The surface this binder covers is built mostly from loops, where exposed hydrophobic and aromatic side chains lie among acidic ones, with short stretches of helix at the edges. It belongs to a low molecular weight phosphatase family protein from Acidobacteriota, and the sequence may represent one domain of that protein.

Target sequence: MVRLTILFVCIGNSCRSPMAEAIARVLGGTMVDARSAGISPLGWVSEQTIDTLEALGYPSAGLSSKGLDEVDLGGVDIVLSLLGDRGLDHVPHSIGGRRDAWVITDPFGEDDEVYREVARELEHRIRALLSEESDLELFST

Starting sequence of the binder, a 69-residue minibinder: MTKKELIDEIKEDIKKFQKENPGYSFDEAVLEVAFEYVDKFALFQKGKKNFDDEEKLRFAKYIKDSILL

The two are predicted to dock like this:
């Protein structure tokens, strides 16, 4: 059963949000349905994103760069802008669920170390998010 | 070249372009300038050497939002 649907949003859906999707998929397992989209998608996932994920043990199969109009928006529990609050202004309010924002450095065009640093920050934030949701789920049963 | 360095360079070129071409809107200037940067953008996509018009347009929209957001 998939319990929590999270939509990660960045600009290009090439670096930050595909990375977050892949990490959340592993860390959340069957309890998470992770998705990602871009405000202005580039149309491909950066090879550095894929390489970083694979080096850290996160499968990258199925990741793509797509717009908000190209992703299933049904049943979204959390919309997470990786661009801070300004990114939420570009996400339709018709998408249900909780809206939240993280400020994540855009690694595009940077060295591999910046990609790894972004991945570690996303791991930390996603673990914290999932721990908080797990606690809420425990108390609501 | 970092994305920040690329964006900063594009910002300056948009200002210059609009000064030299006052009939162009911001969106039009972004499009014209971003097309000149496609080769530099190719450095961020391993193995890619050619961009079709759709890919150039996606790049321009990405650049516009990278400047605005």
């Amino acid at each position: 059963m998939v319990r929590l649907t999270i939509l990660f949003v960045c600009i290009g859906n090439s670096c930050r949000s595909p990375m977050a999707e892949a990490i959340a998929r592993v860390l959340g397992g069957t309890m998470v349905d992770a998705r990602s989209a871009g405000i202005s998608p580039l149309g491909w996932v950066s090879e550095q994103t894929i390489d970083t994920l694979e080096a850290l043990g996160y499968p990258s199969a199925g990741l793509s760069s797509k717009g908000l109009d190209e992703v299933d928006l049904g049943g979204v529990d959390i919309v997470l802008s990786l661009l801070g609050d300004r990114g939420l202004d570009h996400v339709p309010h018709s998408i249900g669920g909780r809206r939240d924002a993280w400020v994540i450095t855009d690694p595009f065009g940077e060295d591999d170390e910046v990609y790894r640093e972004v991945a570690r920050e996303l791991e930390h934030r996603i673990r914290a998010l999932l721990s908080e949701e797990s606690d809420l789920e425990l108390f609501s049963t | 070249m970092t994305k920040k360095e690329l964006i900063d360079e594009i910002k300056e070129d948009i200002k210059k372009f609009q000064k030299e071409n006052p009939g162009y809107s911001f969106d039009e200037a972004v499009l014209e300038v971003a097309f000149e940067y496609v080769d530099k953008f190719a450095l961020f996509q391993k193995g890619k050497k050619n961009f079709d018009d759709e890919e150039k347009l996606r790049f321009a929209k990405y650049i516009k939002d990278s400047i605005l957001l």

Initially, the binder's third helix and tail lie across target Ile11, Ser40, Leu42 and His90. Its second helix and the following loop face target Trp44, Glu47 and Phe108, while its N-terminal end approaches target Asp106 and Glu110.

All structures here, and all gains, losses and ties, are computed rather than measured. Each trial makes one replacement in the binder and is compared with the reference, the best design up to that point.

## Trial 1: L69W

Leu69, the binder's last residue, rests against target Ile11, Arg86 and His90. The predicted binding outlook for L69W is strongly negative. The tryptophan has no reliably defined position, so no specific clash can be blamed, though its rigid indole may suit this spot less well than a compact, branched side chain. The starting design remains the reference.

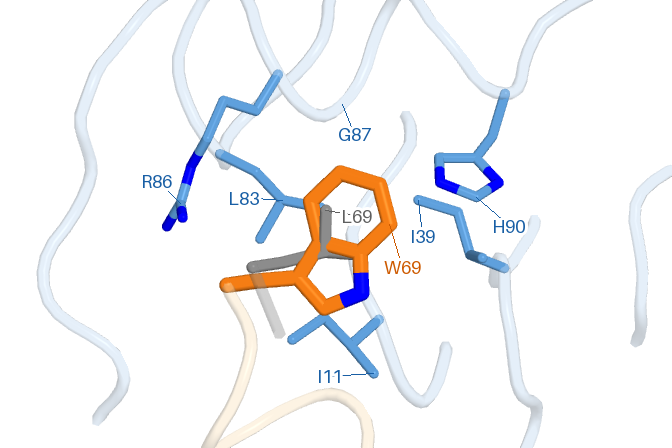
L69W near target Ile11, Arg86 and His90, with the old side chain in gray, the new one in orange and target residues in blue. The close-ups each come from a single predicted structure, whose polar contacts are dashed; the text follows the consensus of the predictions, so the two can differ.

## Trial 2: Y62F

Binder Tyr62, on the third helix, touches target Ile11, Gly12 and Leu42. In the prediction, the Y62F variant is about as able to bind as the reference. Phenylalanine keeps these neighbours and also meets target Phe108. The ring, more than its hydroxyl, seems to be what this largely nonpolar patch needs. Tyrosine stays.

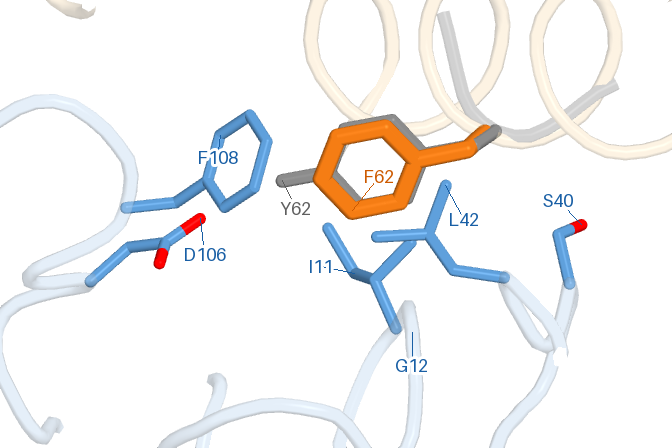
Y62F among target Ile11, Gly12, Leu42 and Phe108.

## Trial 3: D65Y

One helical turn further on, binder Asp65 forms a hydrogen bond with target Ser40. Introduced here, D65Y is a predicted improvement for binding. Tyrosine gives up that bond and spreads over target Ile11, Ile39, Ser40 and His90. Elsewhere, binder Lys3 gains hydrogen bonds to the backbone of target Asp106 and Phe108.

The benefit could come from the broader contact, or from removing a carboxylate that is costly to shield from water beside hydrophobic residues; this trial cannot separate the two. D65Y enters the reference.

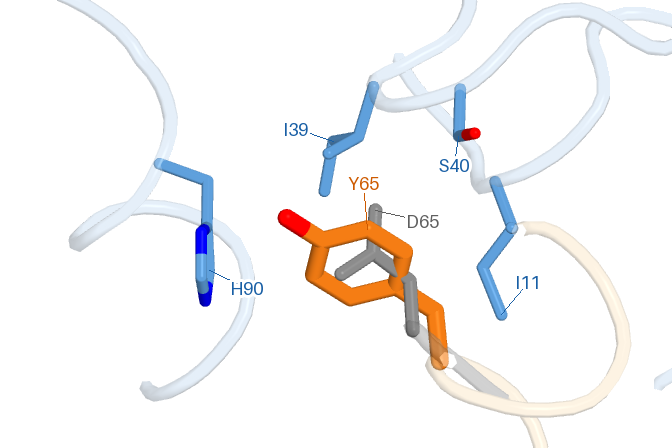
D65Y beside target Ile11, Ile39, Ser40 and His90.

## Trial 4: K3I

Besides making those backbone hydrogen bonds, binder Lys3 on the first helix lies along target Phe108, Gly109 and Glu110. Predicted affinity following K3I decreases sharply. Isoleucine touches only Phe108, and contacts shift in the binder's loop after the second helix. A short hydrocarbon side chain can neither donate hydrogen bonds nor complement an acidic loop, which probably accounts for the loss. Lysine is kept.

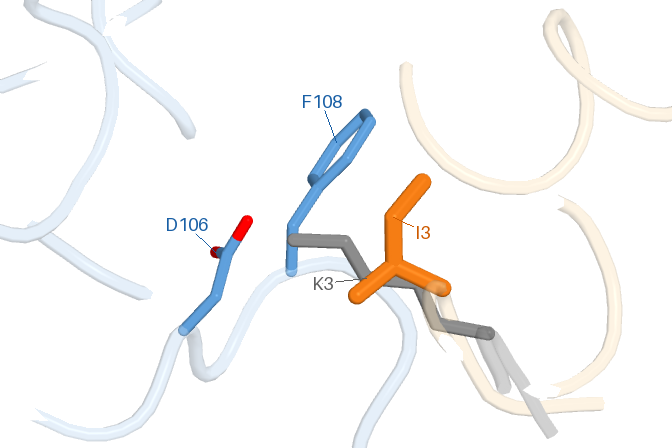
K3I near target Asp106 and Phe108, with the old binder superimposed on the new pose.

## Trial 5: F59L

Binder Phe59, on the third helix, contacts the hydrophobic cluster of target Leu42, Trp44 and Phe108. Against the reference, F59L is predicted to win on binding. Leucine itself touches only Leu42, but binder Phe44 now meets target Phe108, and binder Glu55 meets target Trp44. The smaller side chain may let its neighbours settle more closely while keeping the position nonpolar. F59L is carried forward alongside D65Y.

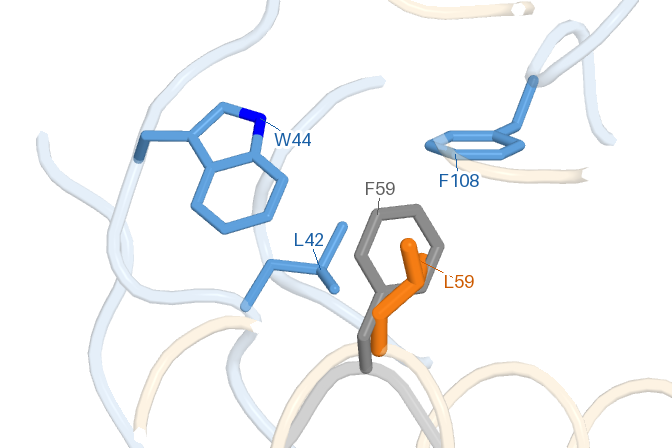
F59L facing target Leu42, Trp44 and Phe108.

## Trial 6: Y62Q

In the current reference, binder Tyr62 sits against target Ile11, Leu42 and Phe108 and forms a hydrogen bond with Asp106. The computed binding outlook for Y62Q is negative. Glutamine reaches the same hydrophobic residues but lacks the bond, and binder Tyr65 and Leu69 lose touch with target His90. Since phenylalanine was tolerated earlier without a hydroxyl, the likelier cause is the exchange of a broad ring for a flexible, polar amide. Tyrosine remains.

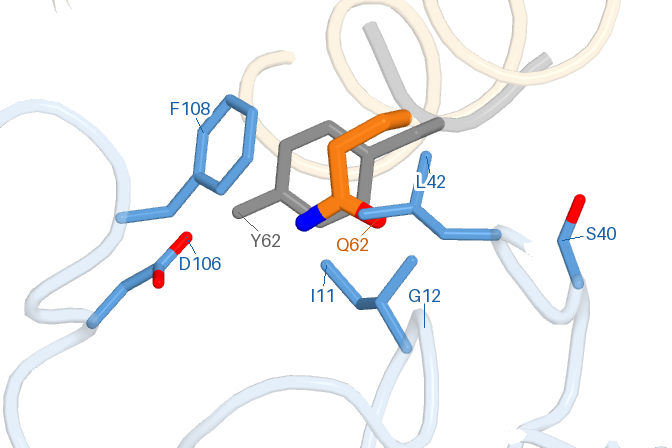
Y62Q among target Ile11, Leu42, Asp106 and Phe108.

## Trial 7: R58K

Binder Arg58, on the third helix, leans against target Leu42. The R58K variant is expected to bind about as well as the reference. Lysine preserves the contact, plausibly because both residues offer a long hydrocarbon stem to the leucine while their charged tips can remain in water. The reference keeps arginine.

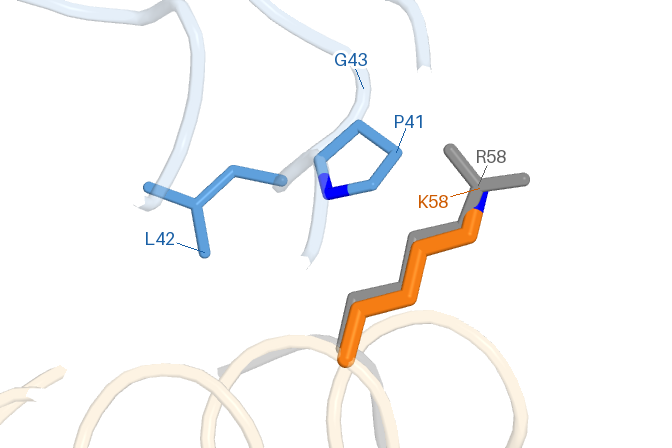
R58K beside target Pro41, Leu42 and Gly43.

## Trial 8: Y65S

Binder Tyr65 covers target Ile11, Ile39, Ser40 and His90. In this setting, Y65S is computed to be a roughly neutral change for binding. Serine abandons the broad contact and forms a hydrogen bond with Ser40, as the original aspartate did, while binder Leu69 picks up target Ile11. That so small a residue matches tyrosine suggests the earlier gain owed more to losing the negative charge than to adding a ring. Tyrosine stays in the reference.

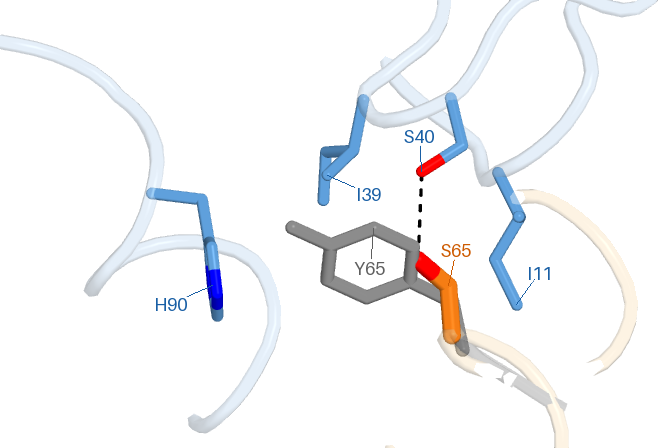
Y65S beside target Ile11, Ile39, Ser40 and His90.

## Trial 9: R58V

Binder Arg58, with its contact to target Leu42, is now exchanged for valine. Following R58V, modelled affinity falls far below that of the reference. Valine still touches Leu42, but binder Leu59 loses that residue and binder Phe44 loses target Phe108.

The contact at position 58 itself does not explain so large a drop. Unlike arginine and lysine, valine is short, uncharged and branched next to the backbone, where it is a poor helix former, so it may unsettle the third helix. The replacement is dropped.

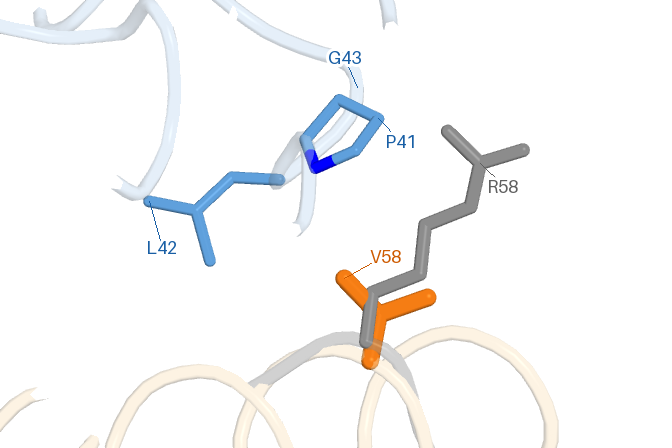
R58V beside target Pro41, Leu42 and Gly43.

## Trial 10: K48H

Binder Lys48, in the loop between the second and third helices, lies against target Trp44. Set against the reference, K48H is predicted to tie on binding. Histidine makes no lasting contact with the target, which suggests that this side chain's meeting with the indole contributes little. Lysine is retained.

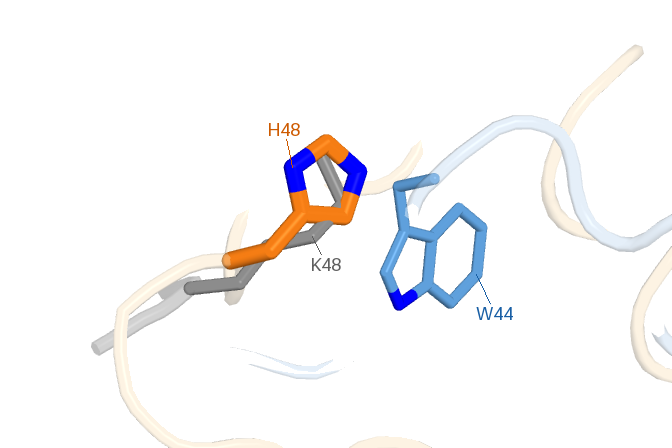
K48H near target Trp44.

## Trial 11: K48R

The same binder lysine, next to target Trp44, becomes arginine. The modelled binding outlook for K48R is neutral. Arginine maintains the contact, as suits a long cationic side chain beside an aromatic face. With histidine doing equally well without it, the position appears permissive. The reference is unchanged.

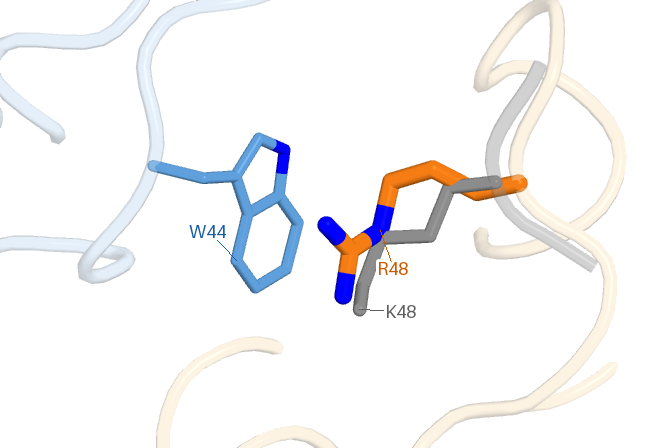
K48R near target Trp44.

## Trial 12: Y65F

Binder Tyr65 presents its ring to target Ile11, Ile39, Ser40 and His90. The Y65F variant is predicted to leave the binder about as able to bind as before. Phenylalanine touches the same residues, so the hydroxyl seems dispensable. Tyrosine, phenylalanine and serine differ widely in size but are all uncharged, consistent with charge being aspartate's drawback. Tyrosine is kept.

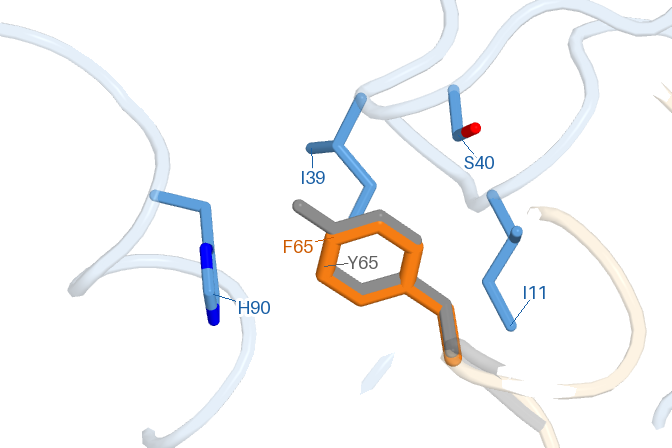
Y65F beside target Ile11, Ile39, Ser40 and His90.

## Trial 13: L69A

Binder Leu69 now nestles against target Arg86 and His90, with a hydrogen bond to Arg86 made through the backbone. Introduced into the reference, L69A is a large predicted setback for binding. Alanine holds no stable contact with the target, and even the backbone bond disappears. Leucine probably pins the tail in place through a fit that neither the much smaller alanine nor the bulkier tryptophan reproduces. It stays.

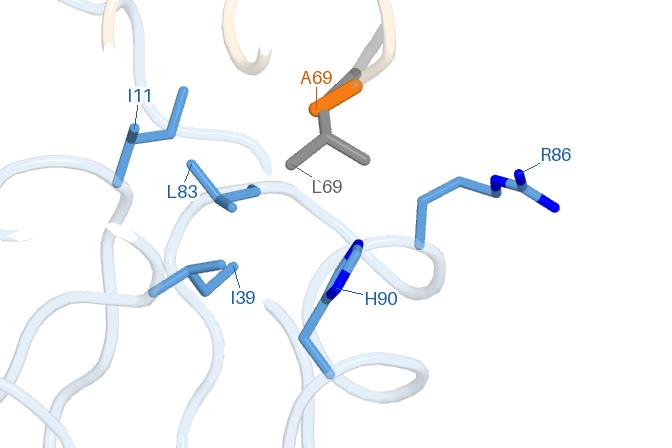
L69A near target Ile11, Arg86 and His90.

## Trial 14: S66K

Binder Ser66, late in the third helix, only grazes target Ile11 and Asp106. With S66K, expected affinity decreases. The lysine contacts both residues and forms a salt bridge with Asp106, but binder Lys3 loses its own bridge to that aspartate and pairs with target Glu110 instead. Binder Phe44 and Leu59 also part from target Phe108 and Leu42, respectively. The new lysine seems to compete for an acid that already has a partner, at a cost to nearby packing. Serine remains.

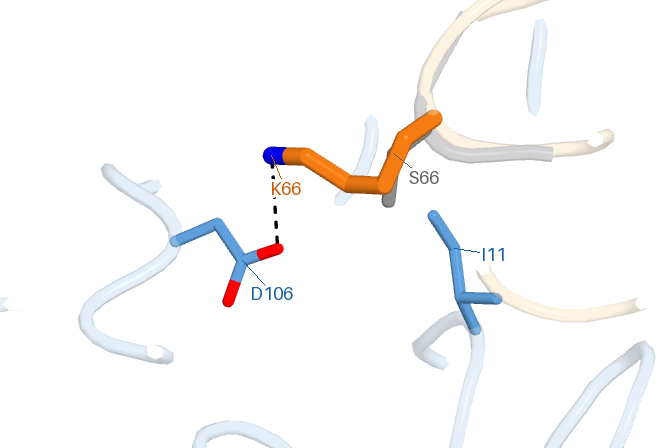
S66K beside target Ile11 and Asp106.

## Trial 15: G47R

Binder Gly47, in the loop after the second helix, forms a backbone hydrogen bond with target Glu47. Compared with the reference, G47R comes out ahead in predicted binding. Arginine keeps the bond, lies along Glu47 and forms a salt bridge with target Asp51. Binder Lys46 and Lys48 also gain backbone hydrogen bonds to Glu47. Here the added charge finds an acid the binder was not using, and replacing flexible glycine may also steady the loop. G47R joins the reference.

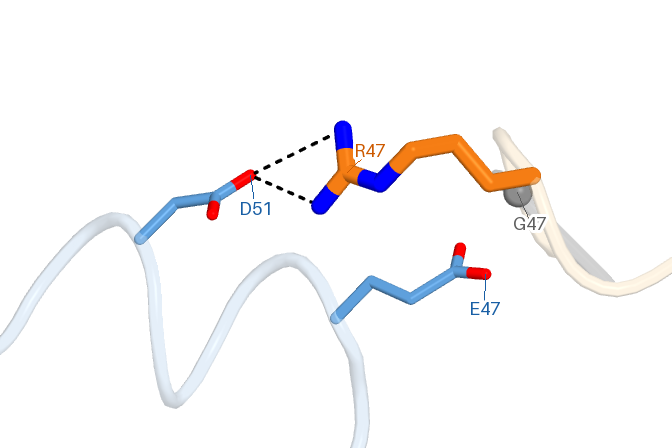
G47R facing target Glu47 and Asp51.

## Trial 16: K3I

Isoleucine is tried at binder position 3 in the updated reference. Here Lys3 forms a salt bridge with target Asp106, bonds to the backbone of Asp106 and Phe108, and runs along Phe108, Gly109 and Glu110. The predicted binding outlook for K3I is strongly negative. Isoleucine touches only Glu110, and binder Lys46 and Lys48 lose their backbone bonds to target Glu47. A large loss in both backgrounds suggests that lysine's polar network helps position the whole binder. Lys3 is retained.

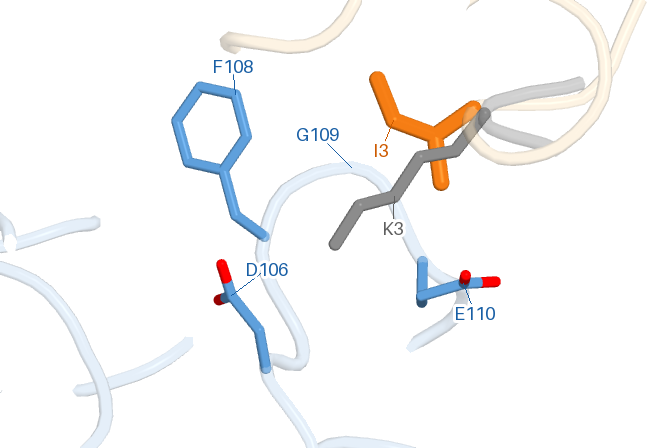
K3I beside target Asp106, Phe108, Gly109 and Glu110.

## Trial 17: Q45T

Binder Gln45, just past the second helix, forms a hydrogen bond with target Trp44. The Q45T variant is expected to be less able to bind. Threonine loses the bond and touches target Phe108 instead, while binder Lys46 and Arg47 lose backbone hydrogen bonds to target Glu47. Though polar, threonine is probably too short to stand in for glutamine, and the loop appears to shift as a result. Glutamine stays.

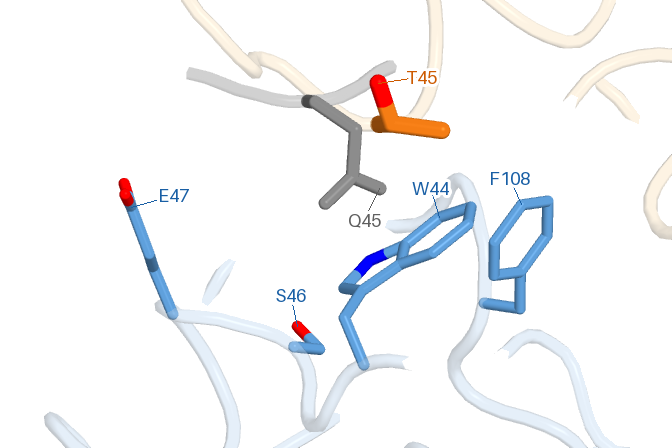
Q45T among target Trp44, Ser46, Glu47 and Phe108.

## The resulting design and its target

The best design overall is G47R/F59L/D65Y. It is predicted to bind far better than the starting design, and its interface is modelled with confidence.

Final sequence: MTKKELIDEIKEDIKKFQKENPGYSFDEAVLEVAFEYVDKFALFQKRKKNFDDEEKLRLAKYIKYSILL

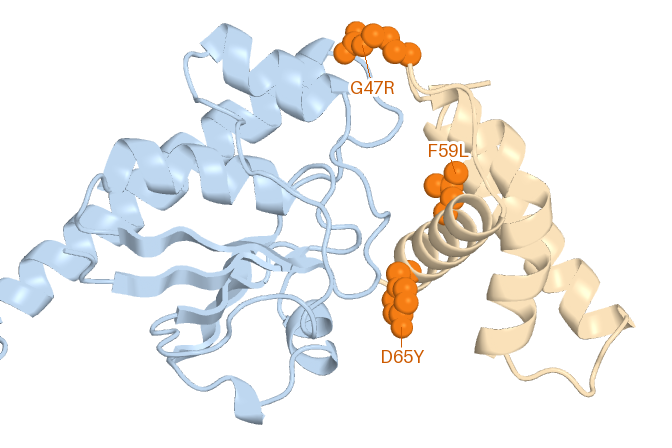
The whole final complex, with the target in pale blue, the binder in pale orange and the side chains that differ from the start as orange spheres.

The predictions favor a binder with a hydrophobic centre and well-placed positive charges around it. Over target Ile11, Leu42 and Phe108, they favor an aromatic ring at binder position 62 and leucine over phenylalanine at 59, supported by a long, helix-compatible arginine or lysine at 58. Binder Phe41 and Phe44 also cover target Phe108, but were not varied.

At the edges, they favor binder Lys3 against the acidic loop from target Asp106 to Glu110, Arg47 against target Glu47 and Asp51, Gln45 reaching target Trp44, and Leu69 fitted against target Arg86 and His90. Binder position 65 accepts uncharged residues of quite different sizes, and position 48 accepts lysine, arginine or histidine.

The choices they disfavor in the binder are aspartate at 65, glutamine at 62, short branched residues at 3, 45 and 58, and either alanine or tryptophan at 69. They also disfavor lysine at 66: in these models, an added positive charge helps where it reaches an unpaired acid on the target, and hurts where it displaces an existing partner.